# A nanobody against dienelactone hydrolase

The target is dienelactone hydrolase from Burkholderiaceae.

Target sequence: MEFSSRWIDIPAHDGGHFQGYLALPPGGTGPGLLVLQEIFGVNAHIRGVAEQYAAQGYVVLAPDLFWRTSPRLEIGYHGVERVRANELYDQMDKDLALADVSSAAAQLRTLPEIRGKVAAVGFCLGGWLTYAAAAAHVIDIGVSYYGGGIQDALHLADDIVAPMQFHFGEIDPHVPITIASQLRTAFEGRDAEVHTYPEADHGFNCWERETYHPASATLAHERALRFLDQHDLRSMGSAR

Starting nanobody, numbered sequentially along the chain: EVQLVESGGGLVQAGGSLRLSCVASGITLGLALMAWYRQPPGNERDWVATIIGDNTFYADSVKGRFTVSRDNAKNTLYLQMNSLEPEDTATYYCWDVLRGIWGQGTLVTVSS

Structure prediction before any mutation:
């Protein structure tokens, strides 16, 4: 399947502009999808995820959430670069990051290519931001991978009306697996799925890292596509 | 230490207007994710509006009638409510969403 991509400007809420990687589906139109980065930038993996979903018919925008530090910053996974990535994560103002996600969502909703709803898929930092964006009513559907910090904000679940799907690795040292049971309790009786993956570590979806776990990544991606299809396609074009 | 205090509620006729205020102390509202919720008598809390920086989002039931805004110089969040209907009767709360902090609420009663 053939897609096209480019970087676009996104007006920031406080003035200024930042960029996002836009991947368009072969037909040029479709439902909107945000792909929300990890602590390594909108790098080859995040752009690859955007392309995976564009190939499935989504108009995908991956906003550069590191732009306030340095536009289009990409950071490696090991050594001193990993230390730098952790420092950027520790210094990140979560209110600012979420405001930038909301600006990206607004920009995506205005694109002439959009048909239907806007979802988000996010990983690690982006997994947290997906959860927070759903609580803010910024997105219509959320898919969150190994979002650290969600366990400290379980109260946000009460504010979420969007369908949510969560993915956690059972050997993740950064995101305790007890978060899965906490989320199942918090979302009891609501439209949410919580999936756990034996033998999967933090970052199990990233095919460029040692933590990549092909079986878990494949299953999670299939579950994500099914979940998005279930909640998106039937309301396209006529929903508010 | 952080407090949110709502005011501006009261009794109003259908078709009327009210402006609610939420004054923050102990934090700077700035870019914070803030929301308005309402709880009708005997019912669950309903989302009304969200503001993140300058971006705003509204529940379908209030779109075009309500406007959320903030004045950072006064550290205050506002909800302008126009064309009020009896179904808008509720206690209105402001919420610092990420910090999990609610105001005490201000009652709005819309008479028919």
């Amino acid at each position: 399947m053939e897609f096209s991509s480019r970087w676009i400007d996104i007006p920031a809420h406080d003035g200024g502009h930042f960029q996002g990687y836009l991947a368009l589906p072969p037909g040029g139109t479709g439902p909107g999808l945000l792909v929300l980065q990890e602590i390594f930038g909108v790098n080859a993996h995040i752009r690859g995820v955007a392309e995976q979903y564009a190939a499935q018919g989504y108009v995908v925008l991956a906003p550069d959430l590191f732009w306030r530090t340095s536009p289009r910053l990409e950071i490696g996974y090991h050594g001193v670069e990993r230390v730098r990535a952790n420092e950027l994560y520790d210094q990140m103002d979560k209110d600012l990051a979420l405001a930038d996600v909301s600006s990206a969502a607004a920009q995506l909703r205005t694109l002439p290519e959009i048909r239907g709803k806007v979802a988000a898929v996010g990983f690690c930092l982006g997994g947290w931001l997906t959860y927070a964006a759903a609580a803010a009513h910024v997105i219509d559907i959320g898919v969150s991978y190994y979002g650290g910090g969600i366990q400290d904000a379980l109260h946000l679940a009460d504010d979420i009306v969007a369908p949510m799907q969560f993915h956690f690795g059972e050997i993740d040292p950064h995101v305790p697996i007890t978060i899965a049971s906490q989320l199942r309790t918090a979302f009891e009786g609501r439209d949410a799925e919580v999936h756990t993956y034996p033998e999967a570590d933090h970052g199990f979806n990233c095919w460029e890292r040692e933590t990549y776990h092909p079986a878990s990544a494949t299953l999670a991606h299939e579950r994500a596509l099914r979940f998005l299809d279930q909640h998106d396609l039937r309301s396209m074009g006529s929903a508010r | 230490e952080v407090q949110l205090v709502e005011s501006g509620g009261g009794l109003v006729q259908a078709g009327g207007s009210l402006r609610l205020s939420c004054v923050a102390s102990g934090i700077t509202l700035g870019l914070a994710l803030m929301a308005w919720y309402r709880q009708p008598p005997g019912n669950e809390r309903d989302w009304v509006a969200t503001i993140i920086g300058d971006n705003t989002f509204y529940a379908d039931s209030v779109k075009g009638r309500f406007t959320v805004s903030r004045d950072n110089a006064k550290n205050t969040l506002y909800l302008q409510m126009n064309s009020l209907e009896p179904e808008d009767t509720a206690t209105y709360y402001c919420w610092d969403v990420l910090r999990g902090i609610w105001g005490q609420g201000t009652l709005v009663t819309v008479s028919s």

Nothing here has been assayed; all structures and effects on binding are a model's predictions.

## The three CDR loops

The first step pairs T50A in CDR2 with W95L in CDR3, and predicted binding is greatly diminished. In the starting design, T50 lies against target A136 and hydrogen-bonds to its backbone, while W95 meets target H155 and hydrogen-bonds to target D159. The mutant has no reliable pose, and either substitution could be responsible. The start remains the incumbent, the best design so far.

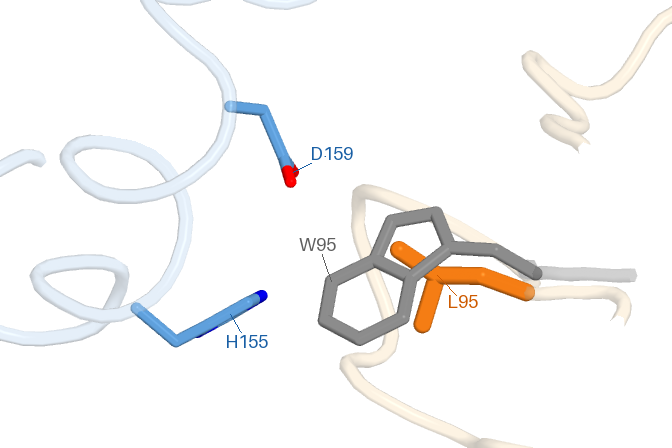
W95L beside target H155 and D159, with the old side chain gray, the new one orange and target residues blue. Throughout, dashed lines are the polar contacts of just the one model drawn; the text goes by what most predictions agree on, which may be fewer bonds.

Variant N55L shows a loss in predicted affinity. This CDR2 asparagine hydrogen-bonds to S102 and S103 on a target helix. Leucine is similar in size but lacks the amide, which may explain why the variant cannot be placed with confidence.

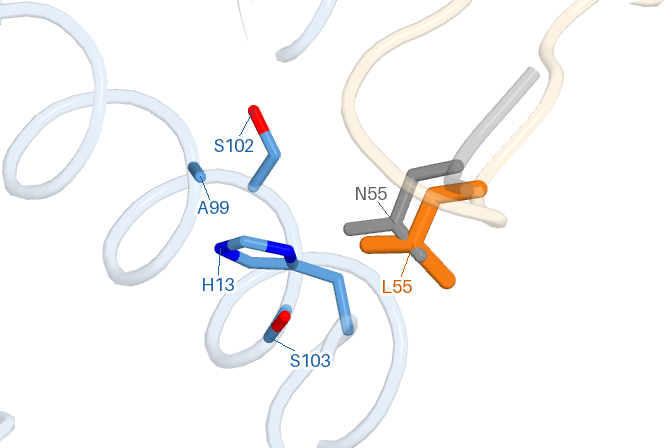
N55L near target H13, A99, S102 and S103.

With L33V and L98D, the binder is predicted to hold the target far less firmly. Binder L33, in CDR1, rests on target L98 and A136; the binder's own L98, in CDR3, rests on target L156. Shortening one leucine and replacing the other with an acid plausibly spoils this nonpolar packing, though the new pose is uncertain and the effects cannot be separated.

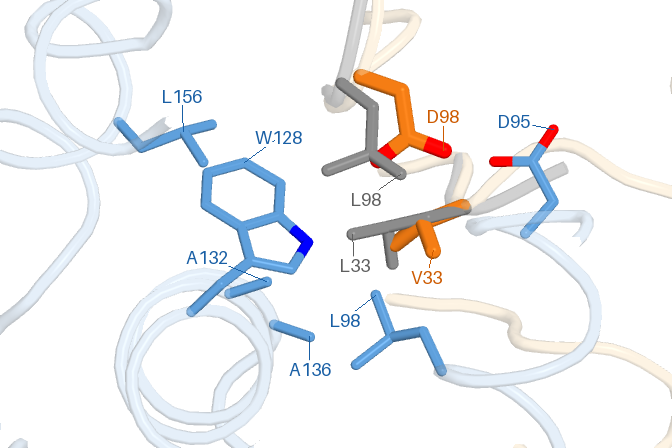
L98D and L33V, overlaid on the earlier pose, near target L98, A136 and L156.

## Opposite the target's aspartates

Together, A32R and W95Y are expected to strengthen the complex greatly. In CDR1, A32 only grazes target D95, whereas the longer arginine lies against it. Binder Y95 gives up the tryptophan's contact with target H155 but still touches and hydrogen-bonds to target D159. This double mutant becomes the incumbent.

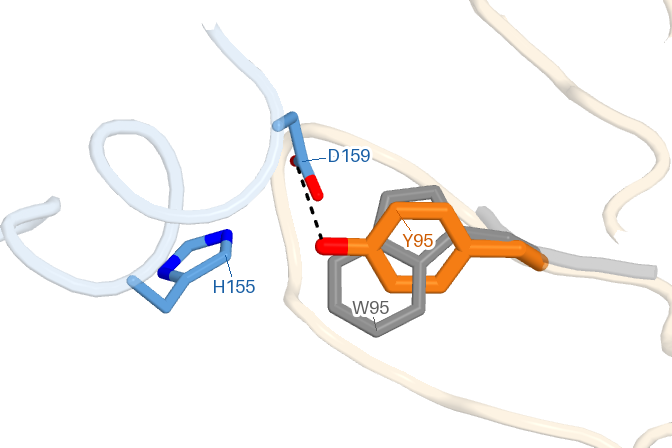
W95Y beside target H155 and D159.

The next step is the reversion R32A, and predicted binding is diminished. Contact with target D95 becomes marginal again. This isolates a contribution from the arginine, probably its reach and its positive charge near an acid, although no salt bridge is modelled. R32 stays.

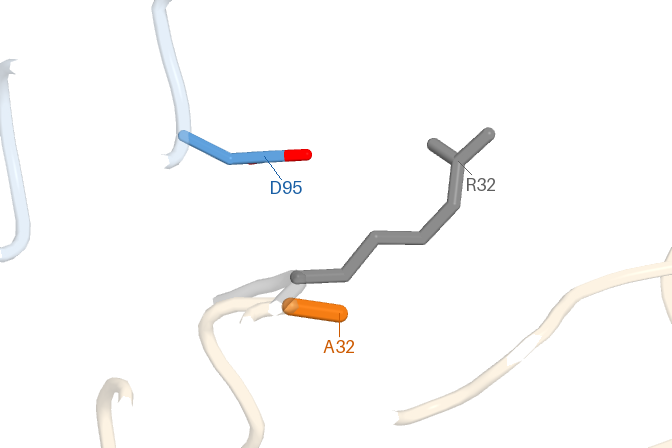
R32A opposite target D95.

## CDR2 and the CDR3 backbone

The variant carrying I52R and V97I shows a large loss in computed affinity. In the incumbent, I52 sits on target L98 and A99, and the backbone of V97 hydrogen-bonds to target H155. Arginine may be too long and polar for that hydrophobic spot, but no dependable pose emerges and neither substitution is tested alone.

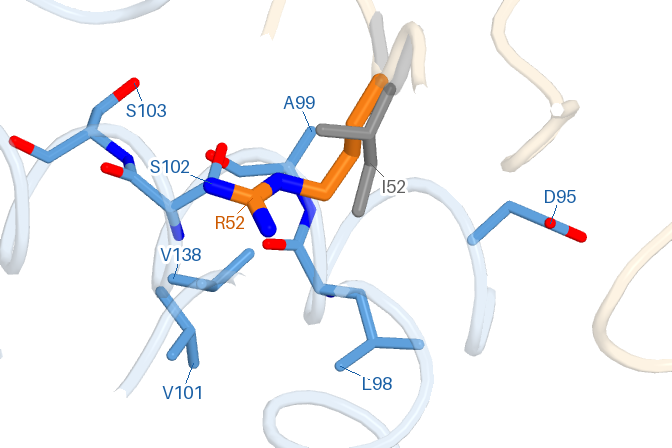
I52R, overlaid on the earlier pose, near target L98, A99 and S102.

With V97A and G100Q, the binder's modelled hold is far weaker. Both original CDR3 residues hydrogen-bond to target H155 through their backbones, and the variant has no convincing placement. Side chains influence backbone shape, and glycine permits unusual turns, so the pair may distort the loop.

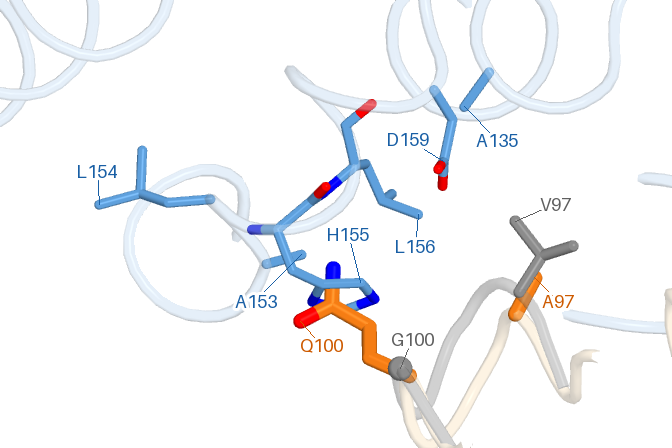
V97A and G100Q, overlaid on the earlier pose, near target H155, L156 and D159.

I52P is expected to make the complex much stronger. Isoleucine's contacts with target L98 and A99 give way to proline lying against target S102. That exchange hardly explains so large a gain; proline's rigid ring may also hold CDR2 in a suitable shape. P52 joins R32 and Y95 in the incumbent.

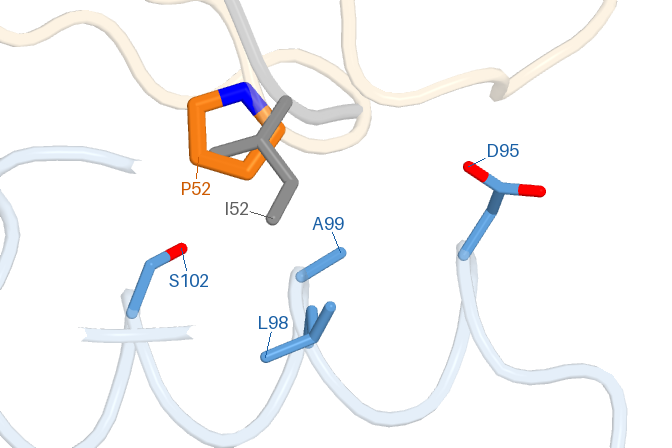
I52P beside target L98, A99 and S102.

In mutant G53S, predicted binding is sharply diminished. This CDR2 glycine only brushes target H13 and A99. Serine presses on H13, and binder L33 gains contact with target L98 but loses its backbone hydrogen bond to target D95. Binder N55 loses both its contact with H13 and its bond to the A99 backbone. Even a small side chain seems to unsettle the fit.

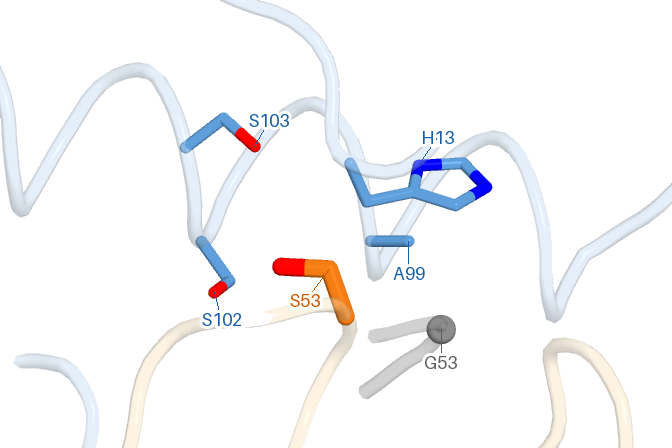
G53S near target H13, A99, S102 and S103.

## Where CDR1 and CDR2 meet the helices

Combining L33F with V97I brings a large loss in predicted affinity. Both positions keep their backbone hydrogen bonds, while F33 adds contact with target L98 and I97 with target A136. Binder L31 also reaches target L96. However, binder N55 leaves target H13, and binder L98 loses a backbone hydrogen bond to target H155. The added bulk may displace more useful contacts than it creates.

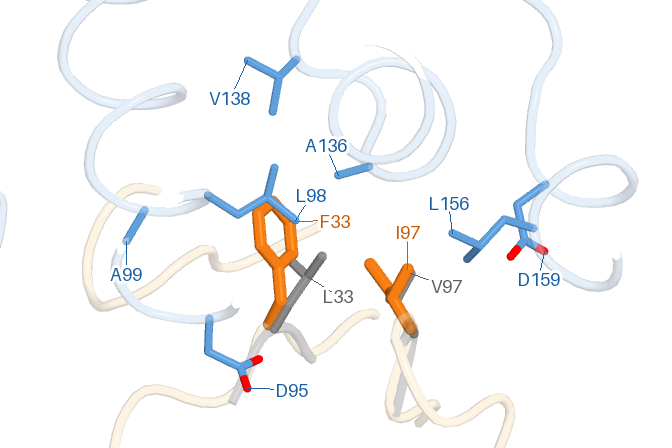
L33F and V97I near target D95, L98, A136 and L156.

With F57E, the binder is expected to grip the target much less firmly. The CDR2 phenylalanine covers target S102 and V138; glutamate instead forms a salt bridge with target R109. Despite some new packing elsewhere, binder N55 loses its contact with target H13 and its hydrogen bonds to target A99 and S102. A charge pair apparently cannot repay the loss of the ring and those bonds.

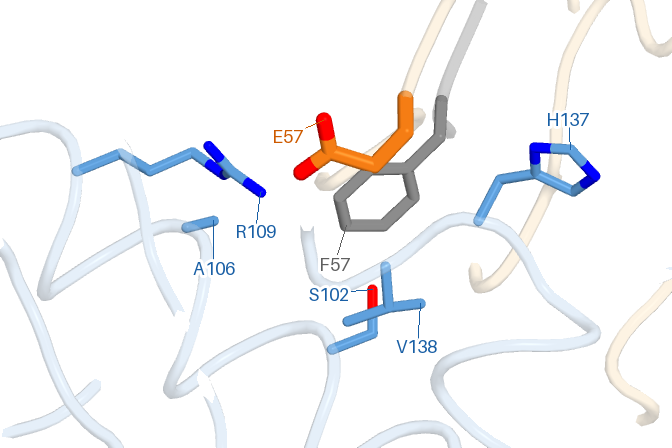
F57E near target S102, R109 and V138.

N55E is predicted to weaken the complex greatly. Asparagine hydrogen-bonds to target S102, S103 and the A99 backbone. Glutamate still touches the serines but hydrogen-bonds only to target H13. Like leucine earlier, its side chain cannot ordinarily donate a hydrogen bond, which suggests that the site favors an amide able to both donate and accept.

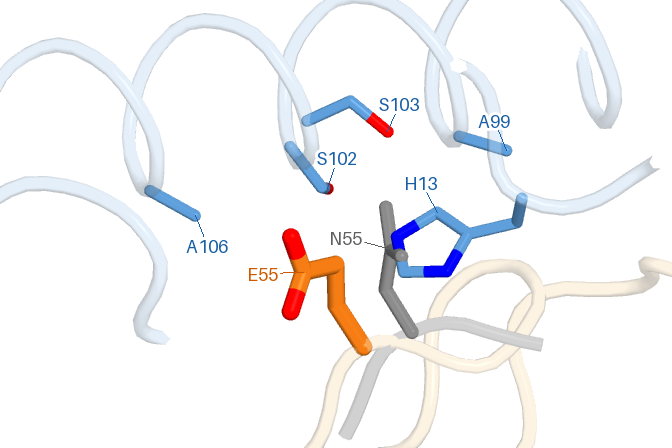
N55E near target H13, A99, S102 and S103.

When L33F is made alone, computed binding is again greatly diminished. The ring keeps leucine's contacts with target D95 and A136 and adds target L98, but binder L98 loses its own contact with that target leucine. Phenylalanine therefore does harm without V97I, perhaps by crowding CDR3.

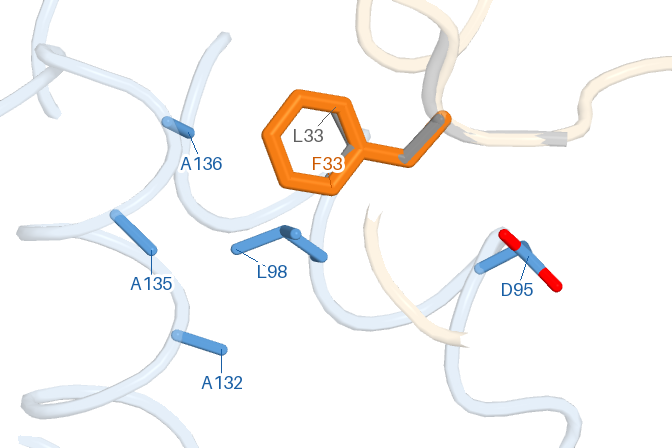
L33F beside target D95, L98 and A136.

Variant G53W shows a large drop in modelled affinity. Where glycine scarcely reaches the target, tryptophan spreads over its H13, L98, A99 and S102, and binder L31 and Y37 gain contacts too. Yet binder L33 loses its backbone bond to target D95, and binder T50 parts from target A136. As with serine, a side chain here appears to shift the binder off established hydrogen bonds.

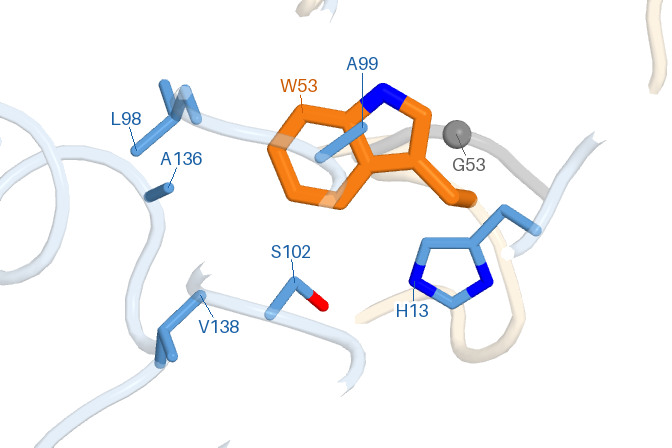
G53W near target H13, L98, A99 and S102, with the old binder overlaid on the new pose.

## The base of CDR3

With Y95T, the binder is predicted to hold the target about as firmly. Tyrosine touches and hydrogen-bonds to target D159, whereas threonine makes no lasting contact. Binder framework residue Y37 now meets D159, possibly compensating, while binder D96 comes near the like-charged target D95. The incumbent keeps Y95.

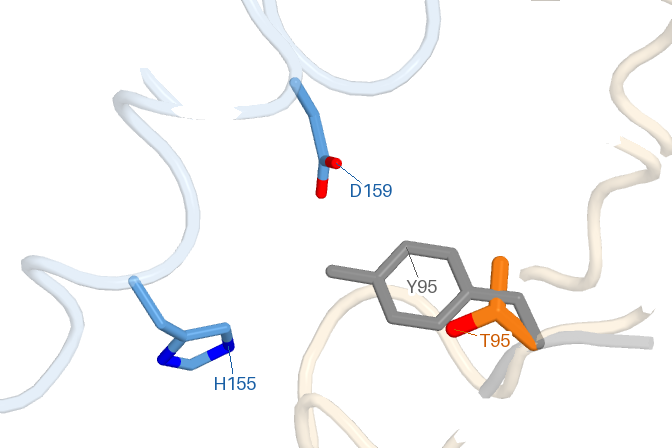
Y95T beside target H155 and D159.

Y95K is expected to leave the strength of the complex essentially unchanged. Lysine replaces tyrosine's contacts with a salt bridge to target D159, to which binder Y37 now hydrogen-bonds. Binder L33 takes over from binder L98 in touching target L98. These exchanges seem to balance, and the incumbent stands.

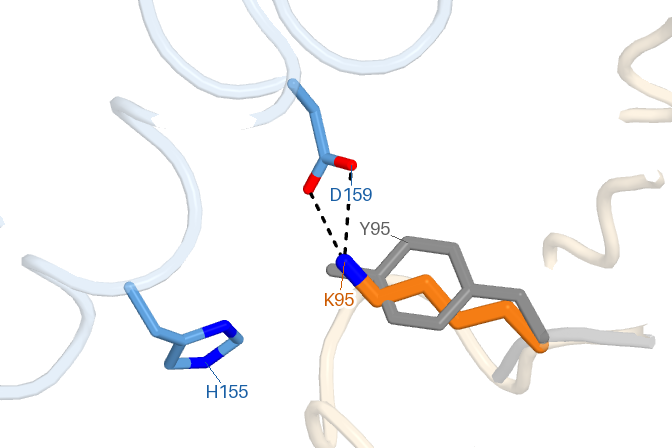
Y95K beside target H155 and D159.

## The whole interface

The best design carries A32R, I52P and W95Y. Its modelled interface is confident, and it is predicted to bind far better than the start.

Final sequence: EVQLVESGGGLVQAGGSLRLSCVASGITLGLRLMAWYRQPPGNERDWVATIPGDNTFYADSVKGRFTVSRDNAKNTLYLQMNSLEPEDTATYYCYDVLRGIWGQGTLVTVSS

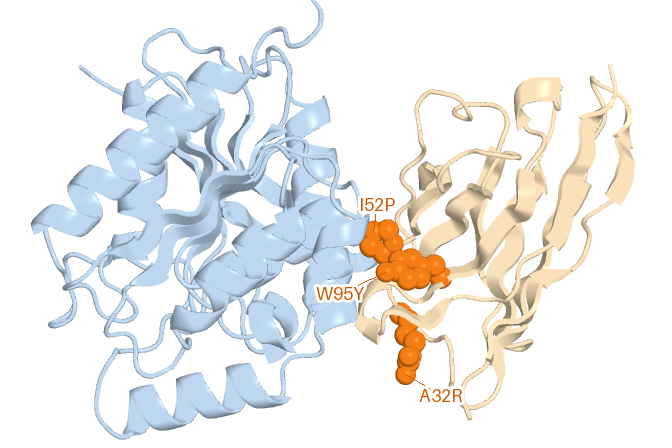
The final complex, with the target pale blue, the binder pale orange and side chains that differ from the start as orange spheres.

Around target D95, the predictions favor long, positive side chains: binder R32 lies against it and R99 forms a salt bridge. Along the same helix, they favor a CDR2 with proline at 52, glycine at 53, an asparagine at 55 bonding to target A99, S102 and S103, and an aromatic ring at 57 over target S102 and V138.

The favored design also keeps binder L33 and T50 against target A136, and binder L98 against target K94, D95, L98 and W128. The backbones of binder V97, L98 and G100 bond to target H155. Binder positions 50, 97, 98 and 100 are altered only in pairs, so their individual needs are less certain. Binder position 95 is tolerant, with tyrosine, threonine and lysine faring alike.

The predictions disfavor a side chain at binder position 53, phenylalanine at 33, loss of the amide at 55 and an acid at 57. On this surface, extra packing or a new salt bridge tends not to pay when it displaces the contacts that seat the loops.